# Shaping a nanobody against a Paenibacillus DUF1706 protein

The target is a DUF1706 domain-containing protein from Paenibacillus. Its site combines helices bearing hydrophobic residues and a histidine cluster with loops that offer exposed backbone and aromatic side chains.

Target sequence, possibly one domain of the protein: MAIAGTWSIQDIISHIMGWDKSLTKTLIQIINDEQVSFQEQPDVQAFNDASVAFGRNMKPHELLNEAIAQRKQMIRKLKMVSELAFVRPFPNSPYTMENFLQQMFVLHDRHHKEQIMKALRAIR

Starting nanobody sequence: QVQLQESGGGLVQAGGSLRLSCAASERTYDIPSMGWFRQAPGREREFLAQIILVIGRTYYAESVKDRTTISRDNAKNTVYLEMNNLNADDTGIYFCAAARHFDGFDADDIDYWGQGTQVTVSS

Numbering runs sequentially along each chain and follows no antibody scheme. The binder has three recognition loops. Initially, CDR1 lies against target P94, Y95 and Q103, CDR2 covers target F100 and M104, and CDR3 reaches target H15, H108 and H112.

All structures and binding outcomes here are computed from modelled interfaces, and none is measured. Each trial changes the running best binder and is compared with it.

## Trial 1

As a variant of the starting design, the binder with R to N at position 57, T to Y at position 58 and D to W at position 109 is predicted to bind more strongly.

Binder R57 hydrogen-bonds to target S22 and T26, whereas N57 bonds to the backbone of target Q39 and Q41. Binder Y58 replaces a glancing contact with backbone pairing to target P42 and V44, and binder W109 gains target H111. The binder shifts, and no single change can take the credit. All three carry forward.

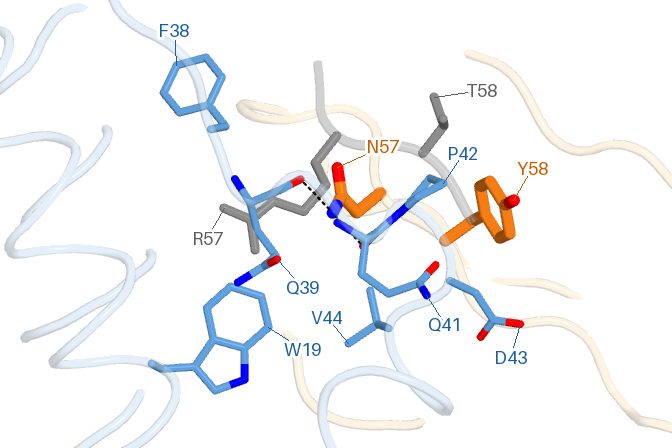
R to N at position 57 and T to Y at position 58, with old side chains gray, new ones orange, and target residues including Q39, Q41, P42 and V44 blue. Only one of the repeated predictions is pictured each time, with dashes for its possible hydrogen bonds; the description keeps to bonds found in a majority of the models.

## Trial 2

If the binder is changed from I to T at position 52, it is expected to bind far less strongly.

Isoleucine rests against target M104, but threonine finds no lasting partner and the binder moves. A small polar side chain probably suits this hydrophobic spot poorly.

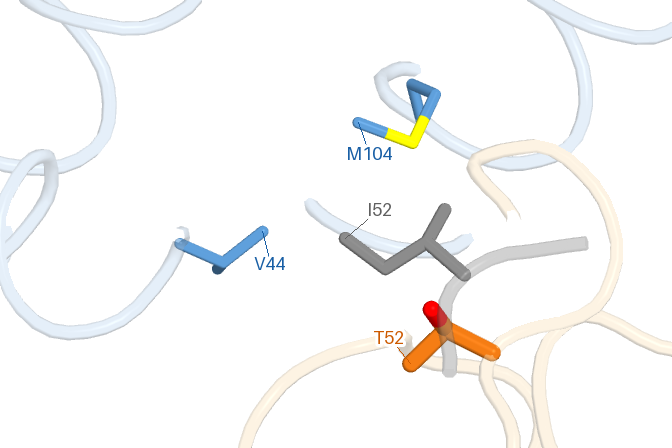
I to T at position 52, with target V44 and M104.

## Trial 3

In the presence of D to R at position 30, Y to H at position 58 and Y to W at position 59, predicted binding appears greatly diminished.

Binder R30 brings a positive charge near target R110, which may repel it. Binder H58 keeps the backbone pairing but loses tyrosine's packing against target P42 and D43, while binder W59 loses the hydrogen bond to target N48. Any of these could contribute.

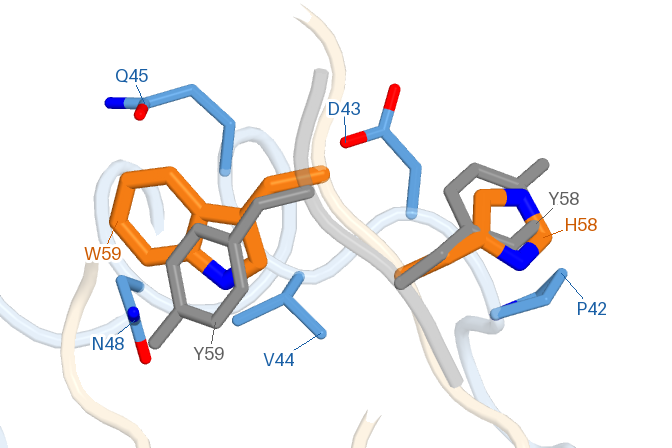
Y to H at position 58 and Y to W at position 59, with target P42, D43 and N48.

## Trial 4

Provided P to A at position 32 is the only change, the binder's predicted hold stays about the same.

Both residues touch target Q103, suggesting that the proline ring is dispensable. Binder I31 gains a backbone hydrogen bond to that glutamine, while binder K65 loses a salt bridge to target D43. The running best keeps proline.

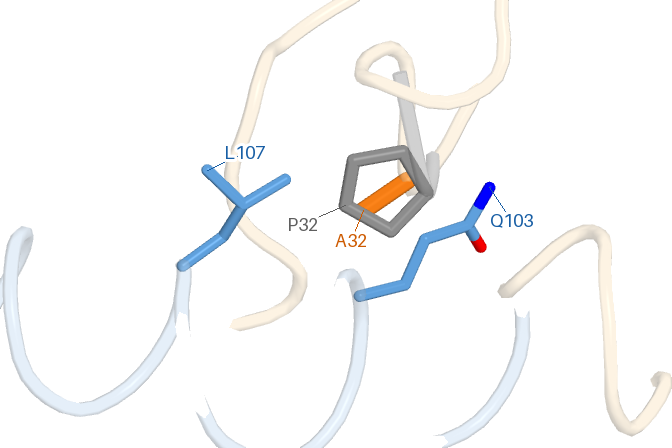
P to A at position 32, with target Q103 and L107.

## Trial 5

Bearing D to T at position 103, the binder is predicted to bind less strongly.

Aspartate hydrogen-bonds to target H15, H108 and H112. Threonine adds contact with target W7 but loses the H108 bond. A carboxylate, with two accepting oxygens, probably serves the histidine cluster better than one hydroxyl.

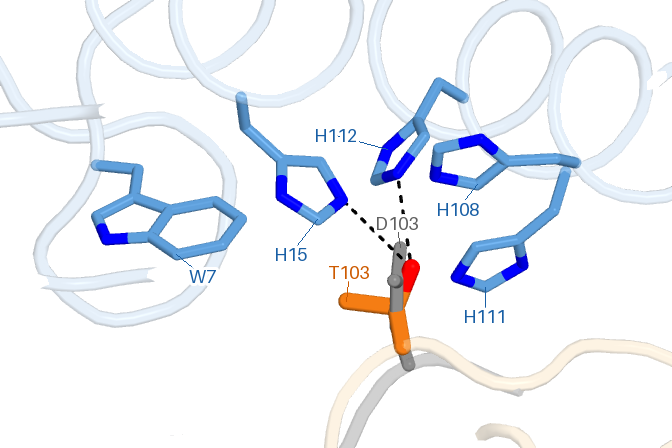
D to T at position 103, with target W7, H15, H108 and H112.

## Trial 6

As a variant of the running best, the design with N to W at position 57, F to V at position 102 and D to T at position 103 is predicted to be a far weaker binder.

Binder W57 adds hydrophobic contacts but drops the bond to target Q41. Binder V102 loses phenylalanine's reach to target W19 and M104, and binder T103 trades the three histidine partners for target H111. The added bulk apparently cannot offset these losses.

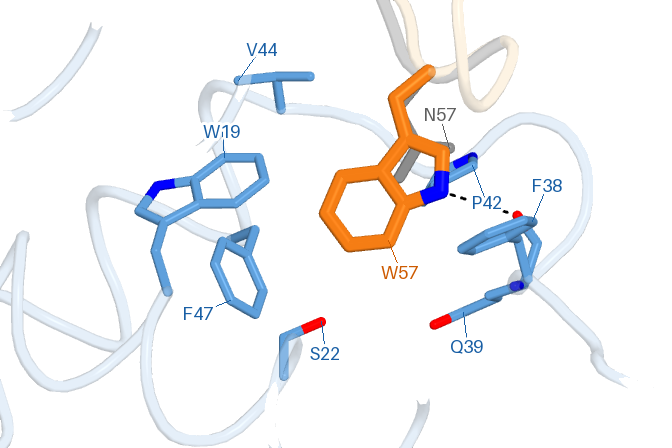
N to W at position 57, with target W19, Q39, P42, V44 and F47.

## Trial 7

If the binder is changed from R to I at position 100, it is expected to bind less strongly.

Both side chains merely graze target L107, so their direct contacts do not explain the result. Elsewhere, binder R27 leaves target P94 and Y95, so the effect may be indirect.

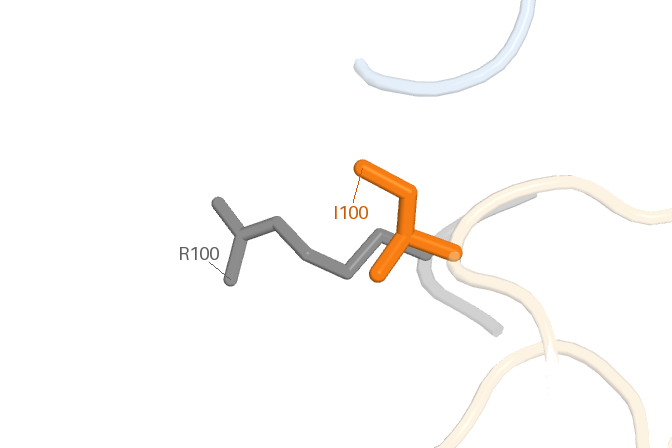
R to I at position 100, with no target residue close enough to draw.

## Trial 8

In the presence of P to A at position 32, I to L at position 52 and F to P at position 102, predicted binding appears enhanced.

Binder A32 still meets target Q103, and binder L52 keeps target M104 while adding V44. Binder P102 gives up target W19 but retains M104 and H108. Leucine may fit better and proline may stiffen CDR3, though neither is tested alone. All three changes enter the running best.

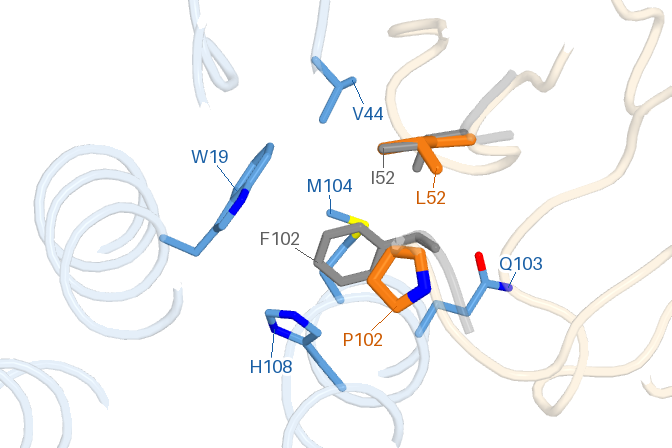
F to P at position 102 and I to L at position 52, with target W19, V44, M104 and H108.

## Trial 9

With I to M at position 31, Y to L at position 58 and R to L at position 100 present, the binder's hold is predicted to loosen sharply.

Binder M31 preserves the backbone bond to target Q103, and binder position 100 stays peripheral. Binder L58 keeps its backbone pairing but no longer lies against target P42 and D43. That loss plausibly matters, as may removing the arginine.

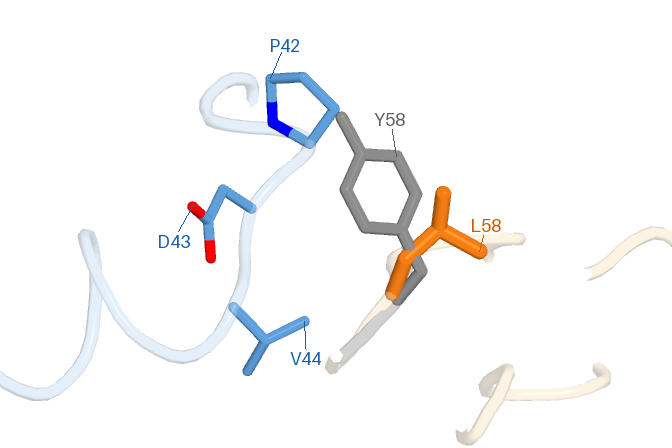
Y to L at position 58, with target P42, D43 and V44.

## Trial 10

Bearing T to D at position 28, the binder is predicted to bind more strongly.

Neither residue makes lasting contact with the target, so there is no direct explanation. Among other rearrangements, binder D30 settles against target L107, binder V54 reaches target F90, and binder L52 exchanges target M104 for W19. The change carries forward.

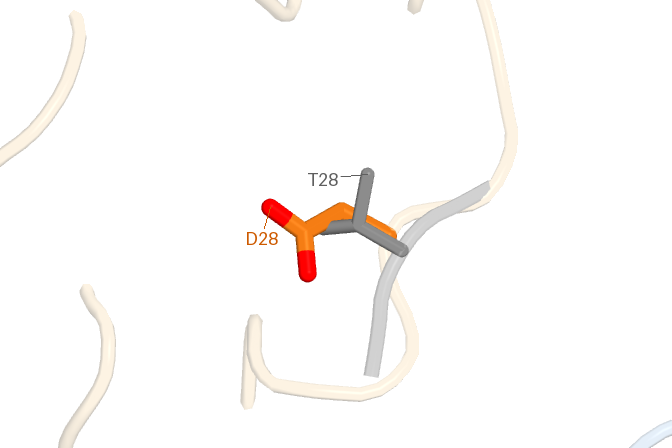
T to D at position 28, with no target residue close enough to draw.

## Trial 11

As a variant of the running best, the design with N to R at position 57, Y to T at position 58 and W to D at position 109 is predicted to bind far more weakly.

This reverses trial 1. Binder R57 and T58 lose bonds to the backbone of target Q39 and P42, respectively. Binder W109 by now spans target H111, E114, Q115 and K118, whereas aspartate reaches only H111. The three replaced residues seem valuable as a group.

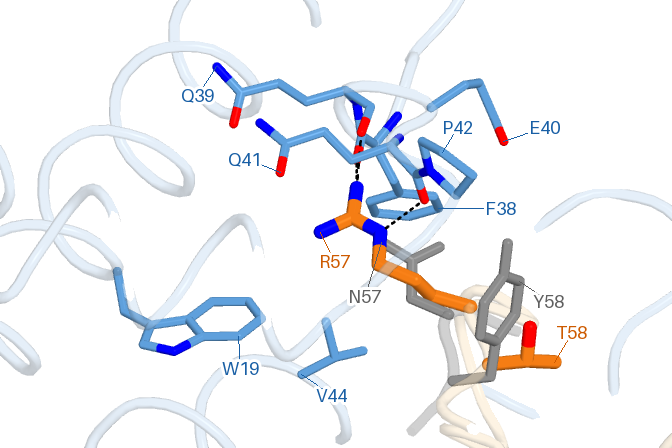
N to R at position 57 and Y to T at position 58, with target Q39, Q41, P42 and V44.

## Trial 12

If the binder receives R to N at position 27, Y to N at position 29 and L to A at position 53, it is expected to bind far less strongly.

Binder N27 loses target P94, and binder N29 loses target Y95 while keeping its backbone bond to Q103. Binder A53 still touches target Y95. The smaller side chains probably cover this loop too thinly.

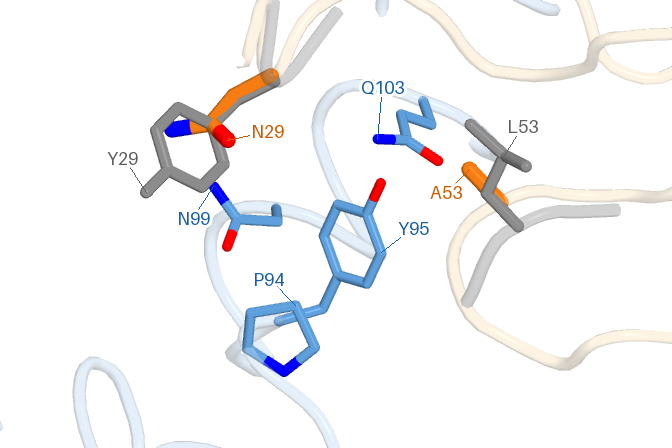
Y to N at position 29 and L to A at position 53, with target P94, Y95, N99 and Q103.

## Trial 13

In the presence of N to F at position 57, Y to T at position 58 and W to D at position 109, modelled binding appears greatly diminished.

Binder F57 touches target W19, Q41 and P42 but cannot make asparagine's side-chain hydrogen bonds. Binder T58 keeps only backbone pairing, and binder D109 keeps only target H111. An aromatic ring at position 57 does not rescue the other two reversions.

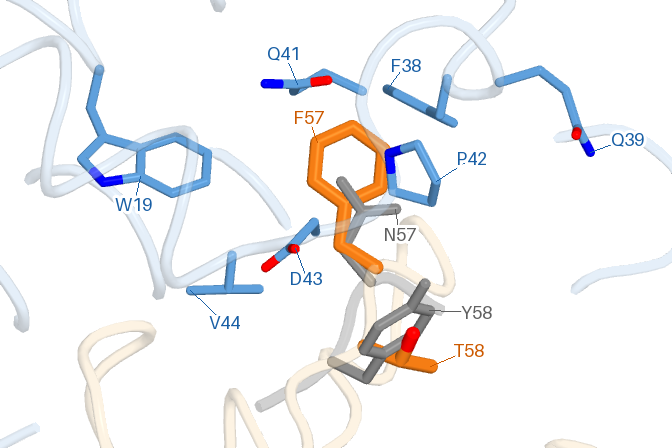
N to F at position 57 and Y to T at position 58, with target W19, Q41, P42 and V44.

## Trial 14

With Y to L at position 29, L to V at position 52 and Y to Q at position 59 present, the predicted hold loosens markedly.

Binder L29 retains tyrosine's partners, while binder V52 swaps target W19 and V44 for M104. Binder Q59 only brushes target V44 and Q45 and loses the N48 bond. Poorer CDR2 packing is a plausible cause.

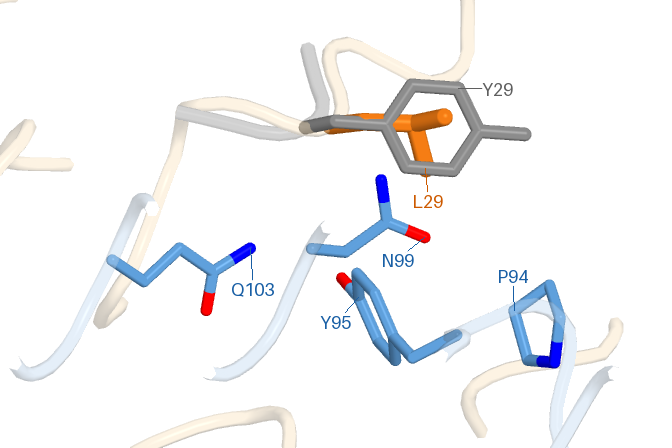
Y to L at position 29, with target Y95, N99 and Q103.

## Trial 15

Bearing Y to K at position 58, the binder is predicted to bind far less strongly.

Lysine loses both the packing against target P42 and D43 and the backbone pairing with P42 and V44. Binder L52 and N57 also lose contacts. This lone change suggests that tyrosine helps seat the surrounding stretch of CDR2.

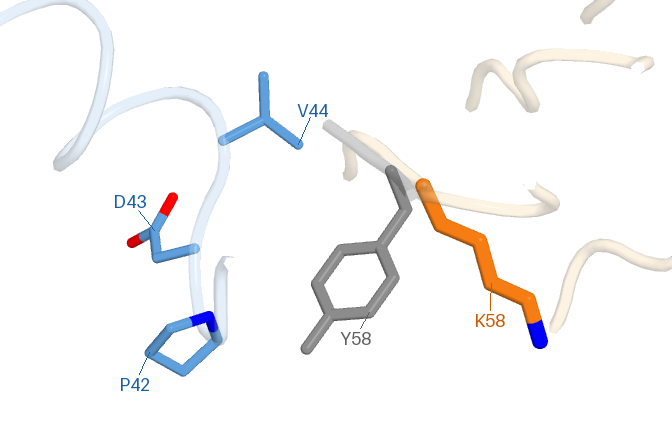
Y to K at position 58, with target P42, D43 and V44.

## Trial 16

As a variant of the running best, the design with D to K at position 30, L to I at position 52 and D to E at position 103 is predicted to be a much weaker binder.

Binder K30 meets target Q102 instead of L107, and binder I52 trades target W19 and V44 for M104. Binder E103 keeps the histidine bonds, but binder Y59 loses target Q45 and N48. The individual effects cannot be separated.

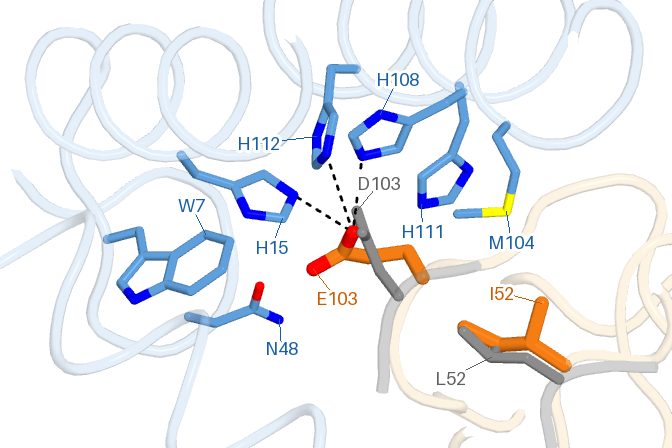
D to E at position 103 and L to I at position 52, with target H15, M104, H108 and H112.

## Trial 17

If the binder receives Y to M at position 29, N to R at position 57 and D to E at position 103, it is expected to bind far less strongly.

Binder M29 and E103 retain the existing partners. Binder R57 loses the bond to target Q41, and binder L52 leaves target W19 and V44. Longer side chains at positions 57 and 103 may disturb the fit even where bonds survive.

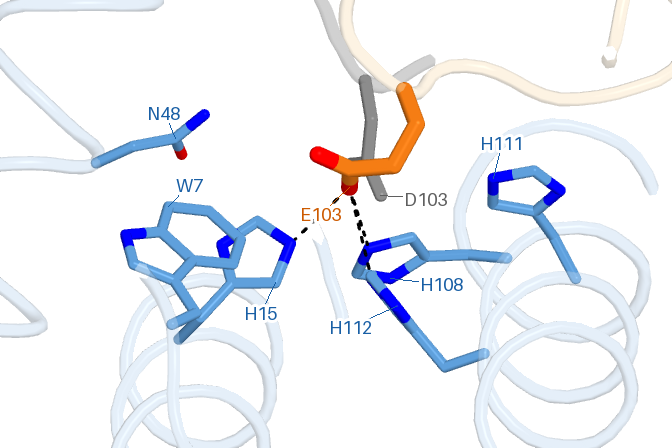
D to E at position 103, with target H15, H108 and H112.

## What this target wants from a binder

The overall best comes from trial 10 and carries the changes of trials 1, 8 and 10. Its interface is modelled with confidence, and it is predicted to bind far more strongly than the start.

Final sequence: QVQLQESGGGLVQAGGSLRLSCAASERDYDIASMGWFRQAPGREREFLAQILLVIGNYYYAESVKDRTTISRDNAKNTVYLEMNNLNADDTGIYFCAAARHPDGFDADWIDYWGQGTQVTVSS

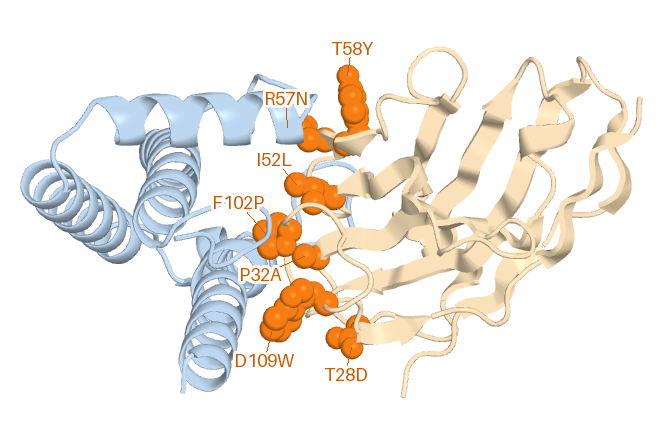
The final complex, with the target pale blue, the binder pale orange and side chains that differ from the start as orange spheres.

The predictions favor a CDR2 fitted along target Q39 to N48, with binder N57 bonding to backbone and tyrosines at positions 58 and 59 providing packing. They favor a hydrophobic side chain such as leucine at binder position 52, and aspartate at position 103 for the target's histidines. Single changes support the importance of positions 52, 58 and 103.

Grouped changes suggest keeping binder P102, a broad W109 against the target helix, and bulky binder residues such as Y29 and L53 around target Y95. Binder D28 and R100 are also favored, for reasons their contacts leave open.

The predictions argue against threonine at binder positions 52 and 103 and against replacing Y58. Less certainly, they disfavor positive charge at binder position 30 and the longer glutamate at position 103.